How do you grip a surface where greasy side chains sit among charged ones and exposed backbone? This site on a molybdopterin-binding protein from Bacteroidota poses that problem: a binder must cover isoleucines and valine while accommodating the lysines and acidic groups beside them.

The target sequence is: MKLKFILHVSLLTVFSVLNAQQNIKPTESIKVFGAVKNSITFNIDDLDKLPKTRVKDLVIYNPVGEIKDILSGMRGVLLKNALSAIQYDYEKPRELNEFYFVLKASDGYKAVFSWNEIYNTEAGNQYFIITEIQGKTLDQIPNRIIFLSAADLKTGRRYIKGLSEIEVKKAD

The starting design, a 70-residue minibinder, is: EEASRAGANALQREIRRLIEQMKGASPADRDRLLKEARRLIREMDRLRRGEDDDDDYDRYLDFDDDEDDG

Computed backbone of the complex, before any changes:
Amino acid sequence: MKLKFILHVSLLTVFSVLNAQQNIKPTESIKVFGAVKNSITFNIDDLDKLPKTRVKDLVIYNPVGEIKDILSGMRGVLLKNALSAIQYDYEKPRELNEFYFVLKASDGYKAVFSWNEIYNTEAGNQYFIITEIQGKTLDQIPNRIIFLSAADLKTGRRYIKGLSEIEVKKAD
Amino acid sequence: EEASRAGANALQREIRRLIEQMKGASPADRDRLLKEARRLIREMDRLRRGEDDDDDYDRYLDFDDDEDDG
């Protein structure tokens, strides 16, 4: 038993080290591209110029409902305001119903939001790019640009550290 | 493994209890409860490290507190 346990732990440790060393590369800008007339890139300084609001303290739950973190001391920019300069590539305004966004972290983690979810629901008032957390500003945050939804039940599912890209897509 | 999982479950229950207490707490009591809850979360993370890849917990921020654990 102990020998099998030691071998099992050693094997897991080797694979865990390879995966557990997955560090989210710090991000200093976000590229917005895809089904838009022109791509947009905005950096930390651009985010600092946008209106900021206090973000309520947030418990981070994993998919099975286990508490993983408690985030506090937060200020952020609403996602709807950060994306306000997008010129969508459509012919008729009703096509906005067909648009969605893939938020991408530098390590490949992704989360999806529809245009209606952001602009046509109350939940859209709870989608933040974080500019301050626990007394630290963007230049002090290890992963730099963080996105979170304060409206989600399993808050960890769309908790994005190292946000680097937003791909704008149109259904089919 | 069962003892570690049972310990993590007990920590989860205690963390939930502390969070519930924060809802009616004074600012000073809330700060104290928050610090204790974060301490328990760090302990739980140590118990869970490397246990489950289906979990998003490795994506949370790790801000070390400067306060003494003593």
């Amino acid at each position: 038993m102990k020998l099998k346990f030691i071998l099992h732990v050693s094997l897991l440790t080797v694979f865990s080290v390879l995966n557990a060393q997955q560090n989210i590369k710090p991000t200093e800008s976000i590229k917005v591209f895809g089904a838009v007339k022109n791509s947009i890139t905005f950096n930390i300084d651009d985010l600092d110029k946008l209106p900021k609001t206090r973000v309520k303290d947030l418990v981070i739950y994993n998919p099975v409902g286990e508490i993983k973190d408690i985030l506090s001391g937060m200020r952020g920019v609403l996602l709807k305001n950060a994306l306000s300069a997008i010129q969508y590539d459509y012919e008729k305004p009703r096509e906005l119903n067909e648009f969605y966004f893939v938020l991408k972290a530098s390590d490949g983690y992704k989360a999806v939001f529809s245009w209606n979810e952001i602009y046509n629901t109350e939940a859209g008032n709870q989608y933040f790019i974080i500019t301050e957390i626990q007394g630290k500003t963007l230049d002090q945050i290890p992963n730099r640009i963080i996105f979170l939804s304060a409206a989600d039940l399993k808050t960890g599912r769309r908790y994005i550290k190292g946000l680097s890209e937003i791909e704008v897509k149109k259904a089919d | 493994e069962e003892a570690s999982r049972a310990g993590a479950n007990a920590l989860q229950r205690e963390i939930r209890r502390l969070i519930e207490q924060m809802k009616g707490a004074s600012p000073a009591d809330r700060d104290r409860l928050l610090k204790e809850a974060r301490r328990l979360i760090r302990e739980m993370d140590r118990l869970r490290r490397g246990e489950d890849d289906d979990d998003d917990y490795d994506r949370y921020l790790d801000f070390d507190d400067d306060e003494d654990d003593g």

All structures and binding effects here are a prediction model's informed guesses, not measurements. Each mutant is made from the best design so far, the incumbent, and residues belong to the binder unless marked as the target's.

True or false: Ile41Lys/Arg59Tyr is predicted to favor binding? Ile41, in helix 2, rests against target Ile67, Asp69 and Ile70, while Arg59, in helix 3, pairs with target Asp107 and contacts target Tyr109 and Lys161. False; predicted binding falls. No reliable pose emerges, though burying a lysine and losing a salt bridge could each be costly.

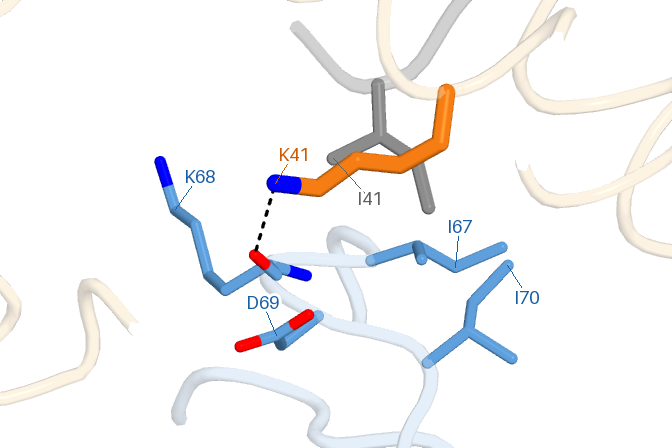
Ile41Lys beside target Ile67 through Ile70, with the old side chain gray, the new one orange and target residues blue. In every panel, a dashed line is a polar contact in that particular model; the text follows the consensus of the predictions, so the two can differ.

Which is predicted to bind more tightly, Ile15Met/Arg48Ser or the incumbent? Ile15, in helix 1, touches target Ile67, and Arg48, in helix 2, forms a salt bridge with target Glu66. Neither; they are computed to be about equal, so the incumbent stays. In a shifted pose, methionine keeps the hydrophobic contact and serine loses the bridge, which may be dispensable.

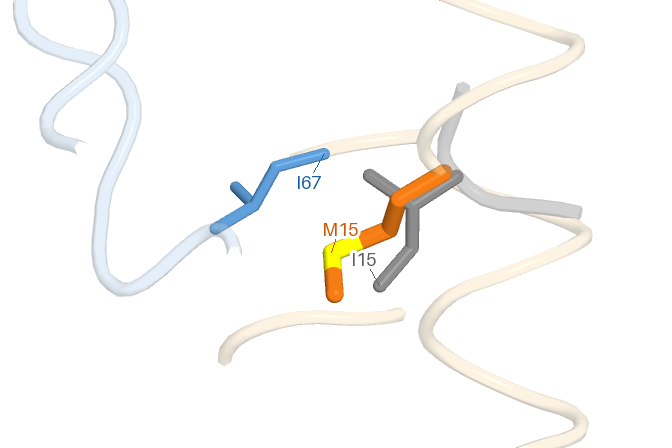
Ile15Met beside target Ile67.

What does Asp58Glu/Arg59Gln do to the predicted strength of the complex? Asp58 only grazes target Lys161, next to Arg59 and its bridge to target Asp107. It weakens the modelled complex. The pose shifts and neither new residue holds a contact, plausibly because neutral glutamine cannot replace the charge pair.

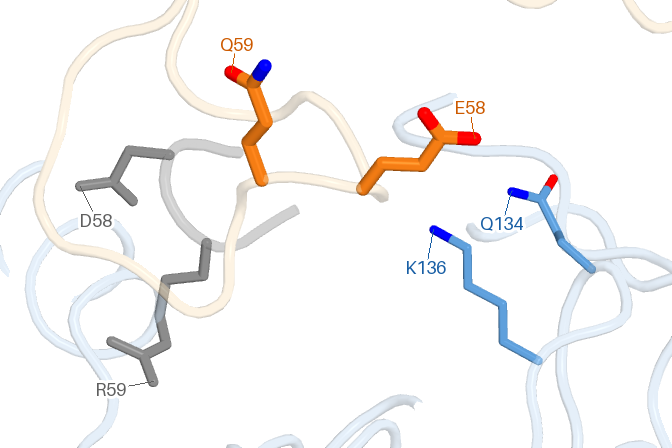
Asp58Glu/Arg59Gln with target Gln134 and Lys136, the old binder overlaid on the new pose.

Is modelled binding preserved in Gln12Phe/Asp56Glu? Gln12, in helix 1, lies against target Glu66 and hydrogen-bonds to the backbone of target Ile67; Asp56, in helix 3, brushes target Tyr109. No, predicted binding is greatly reduced. There is no dependable pose to inspect, but phenylalanine's ring cannot make that hydrogen bond, which may contribute.

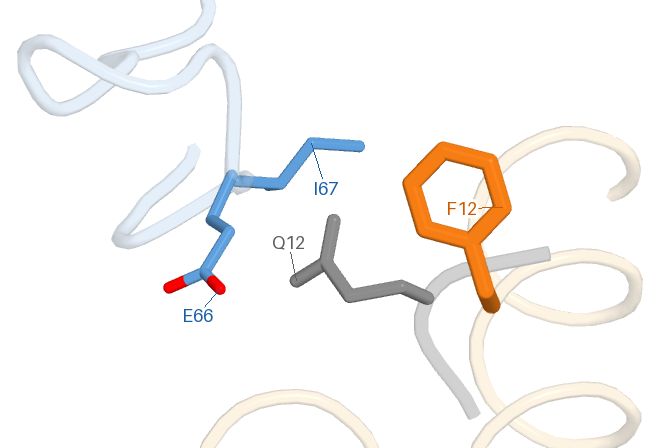
Gln12Phe beside target Glu66 and Ile67.

True or false: Arg30Tyr/Leu61Trp would boost computed affinity? Arg30, in helix 2, pairs with target Asp57, and Leu61, in the tail loop, nestles against target Ile133, Ile146 and Lys161. True; predicted affinity rises, and this mutant becomes the incumbent. Tyr30 hydrogen-bonds to the same aspartate, while Trp61 meets target Pro142 and Lys161. Aromatic rings often sit well against proline, but either swap could explain the gain.

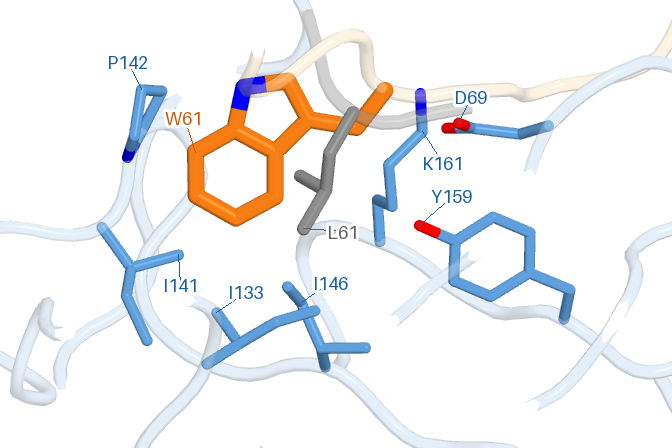
Leu61Trp among target Ile133, Pro142, Ile146 and Lys161.

Is Arg16Gln/Ala37Glu expected to bind better or worse than the incumbent? Arg16, in helix 1, bonds to the backbone of target Gly65 and leans on target Ile67; Ala37, in helix 2, just reaches target Ile70. Far worse, the model predicts, and it finds no convincing pose. One possible cause is a carboxylate crowded against hydrophobic target Ile70.

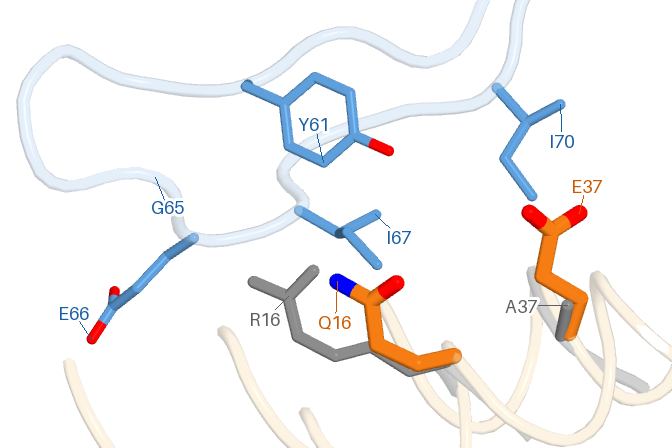
Arg16Gln/Ala37Glu overlaid on the earlier pose, near target Gly65, Ile67 and Ile70.

True or false: Ile41Gln/Asp58Asn is expected to favor binding? Ile41 covers target Ile67 through Ile70, while Asp58 has no lasting contact. False; predicted binding drops sharply. The binder docks differently, with Gln41 bonding to the backbone of target Gly65 and Ile67, and Asn58 still free. Together with the lysine mutant, this suggests that position 41 needs a nonpolar side chain.

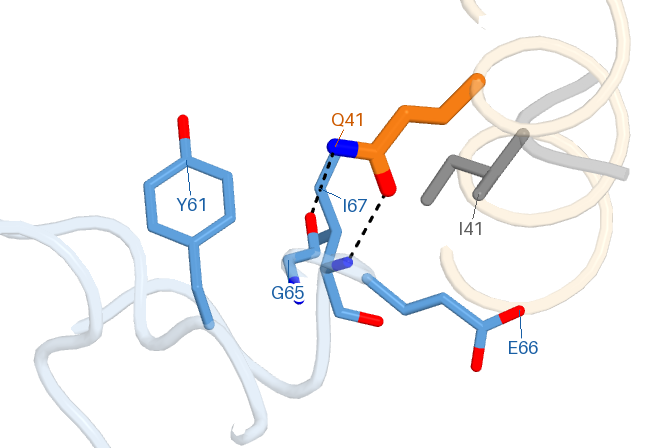
Ile41Gln near target Gly65, Glu66 and Ile67, the old binder overlaid on the new pose.

Compare Asp58Glu/Tyr60Ile with the incumbent: which is expected to bind more tightly? Asp58 is unengaged, but Tyr60, in helix 3, touches target Ile60, Lys68, Gly156 and Tyr159. Neither; the predictions are similar, and the incumbent stays. The pose shifts, neither new residue settles on the target, and Phe63 leaves target Ile133. The contacts do not explain why this costs so little.

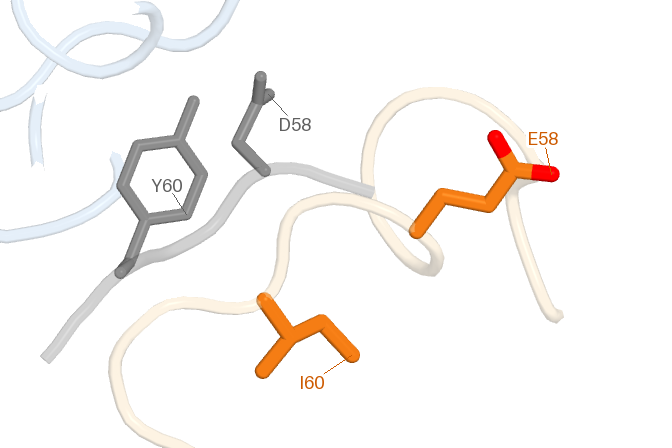
Asp58Glu/Tyr60Ile, the old binder overlaid on the new pose, with no target residue near enough to draw.

What does Trp61Thr/Asp62Leu do to the complex? Trp61 lies against target Pro142 and Lys161, and its loop neighbor Asp62 skims target Asp69. It strengthens the predicted complex, and both swaps carry forward. In a shifted pose, backbone hydrogen bonds link Thr61 to target Lys161 and Leu62 to target Asp69, while the leucine reaches target Leu71, Ile133 and Ile146. Position 62 seems to inherit the hydrophobic role once held by Leu61, and removing an acid near another acid may also help.

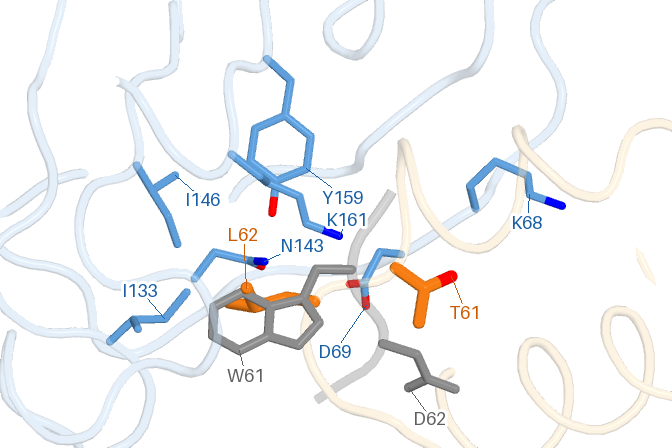
Trp61Thr/Asp62Leu among target Asp69, Ile133, Ile146 and Lys161.

Is modelled binding preserved in Ile19Val/Asp45Asn? Ile19, in helix 1, contacts target Val59, Ile67 and Ile70, and Asp45, in helix 2, pairs with target Lys68. Preserved and improved, by prediction, making this the incumbent. The shorter valine gives up only target Ile70, while Asn45 hydrogen-bonds to both the side chain and backbone of target Lys68. Unlike a carboxylate, an amide both donates and accepts, which may suit this strand, though the swaps are not tested apart.

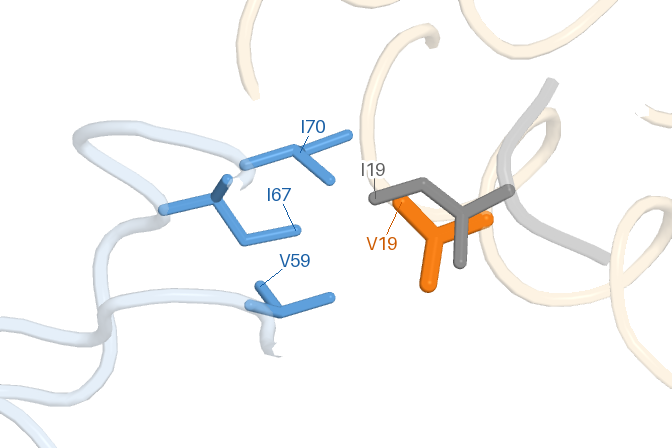
Ile19Val beside target Val59, Ile67 and Ile70.

True or false: Arg38Phe/Tyr60Phe would boost predicted affinity? Arg38, in helix 2, hydrogen-bonds to target Ser72, Gln134 and the Ile70 backbone; Tyr60 now sits among target Ile60, Asn62, Pro63, Lys68 and Gly156. False; computed affinity goes down. Phe60 keeps those neighbors, but Phe38 merely rests on target Ile70, so the lost hydrogen bonds are the likelier cause. Ile41 also slips off target Ile67, and Arg48 nears the like charge of target Lys68.

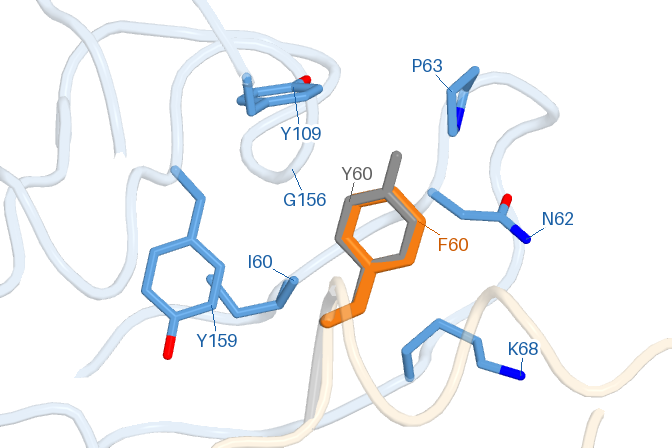
Tyr60Phe among target Ile60, Asn62, Pro63, Lys68 and Gly156.

Is Ala6Arg/Lys35Arg expected to bind better or worse? Ala6, in helix 1, and Lys35, in helix 2, have no stable hold on the target. Neither; predicted binding is about the same, and the swaps are left behind. Both arginines also stay clear, presumably why little changes.

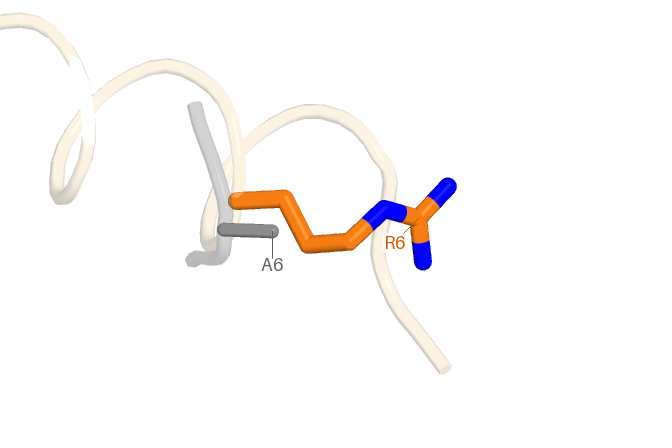
Ala6Arg, with no target residue near enough to draw.

True or false: Arg16Ala/Asp58Ala is predicted to favor binding? Arg16 bonds to the backbone of target Gly65, while Asp58 touches target Gln22 and uses its own backbone to bond to target Lys161. False; modelled binding is essentially unaffected, and the incumbent stays. Ala16 only grazes target Ile67, and Ala58 keeps the backbone bond, so both original side chains appear expendable.

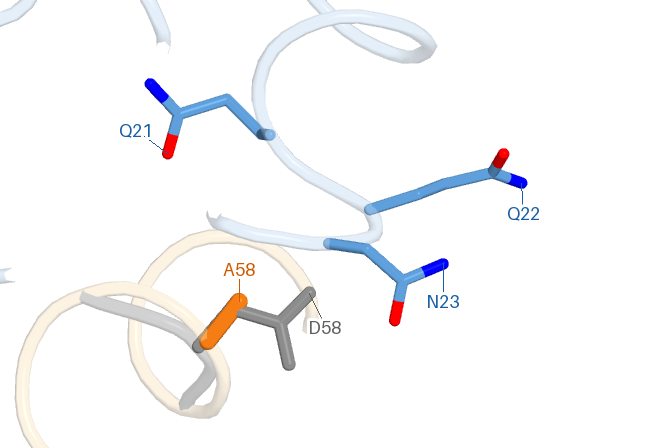
Asp58Ala near target Gln21, Gln22 and Asn23.

Which has the tighter computed binding, Ser4Leu/Arg16Ala or the incumbent? Ser4, early in helix 1, has no regular partner, and Arg16 reaches target Gly65. Neither; the predictions are alike, so nothing carries forward. Leu4 stays free and Ala16 again brushes target Ile67. This tolerance points toward Ala37Glu as the trouble in Arg16Gln/Ala37Glu, although that mutant has a different parent and a different residue at 16.

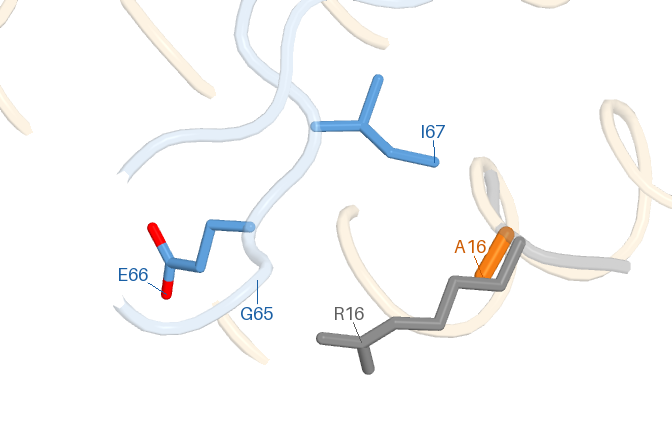
Arg16Ala beside target Gly65, Glu66 and Ile67.

What does Arg59His/Glu67Lys do to the complex? Arg59 bridges to target Asp107 and lies against target Tyr109, while the tail's Glu67 just reaches target Lys136. It weakens the computed complex. His59 keeps the tyrosine contact and bonds to the backbone of target Gly156 and Tyr159; Lys67 finds no steady partner. The new bonds may not repay the lost salt bridge, though the charge reversal could also matter.

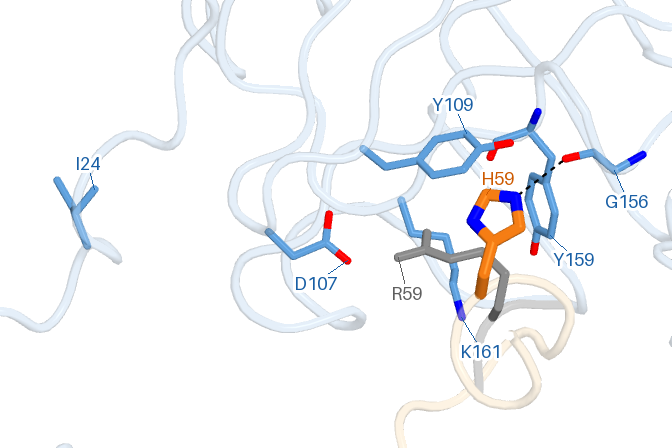
Arg59His among target Asp107, Tyr109, Gly156 and Tyr159.

Is modelled binding preserved in Arg59Leu/Thr61Ala? Arg59 engages target Asp107 and Tyr109, and the Thr61 backbone bonds to target Lys161. No, predicted binding is reduced. Ala61 keeps its bond, but Leu59 makes only a backbone bond to the same lysine, and Tyr60 loses target Pro63. The missing arginine is again the likely cause.

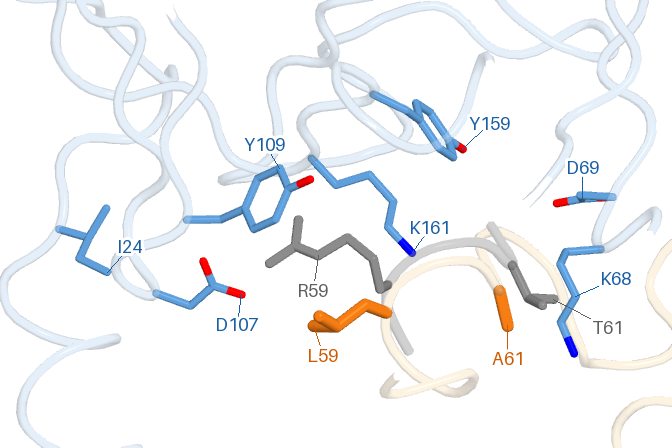
Arg59Leu/Thr61Ala near target Asp107, Tyr109 and Lys161.

The best design overall carries Ile19Val/Arg30Tyr/Asp45Asn/Leu61Thr/Asp62Leu. It is predicted to bind far better than the start, with a confidently modelled interface.

Its sequence is: EEASRAGANALQREIRRLVEQMKGASPADYDRLLKEARRLIREMNRLRRGEDDDDDYDRYTLFDDDEDDG

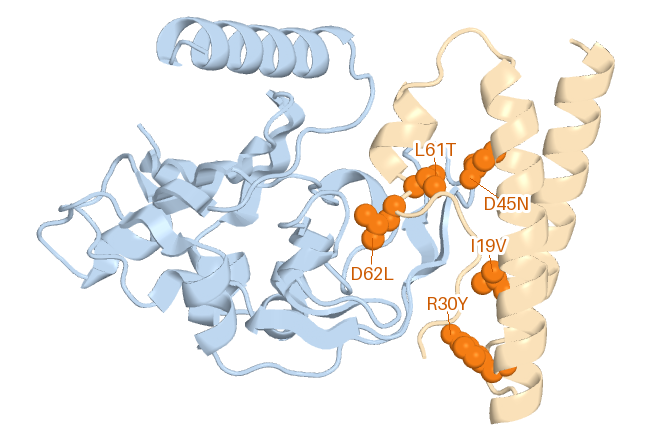
The whole final complex, target pale blue and binder pale orange, with side chains that differ from the start as orange spheres.

The predictions favor nonpolar cover for target Val59, Ile67 and Ile70, supplied by Ile15, Val19, Leu34 and Ile41. Around that patch they favor side chains that hydrogen-bond to the target's backbone, namely Gln12, Arg38 and Asn45, with Tyr30 reaching target Asp57. Farther along, they favor arginine at 59 opposite target Asp107, a backbone bond from 61 to target Lys161, and hydrophobic Leu62 and Phe63 against target Ile133. Positions 4, 6, 35 and 58 look tolerant, and 16 accepts alanine.

Because the swaps come in pairs, the warnings are inferences: avoid polar residues at 41, an acid at 37, phenylalanine in place of the donors at 12 and 38, and loss of the positive charge at 59.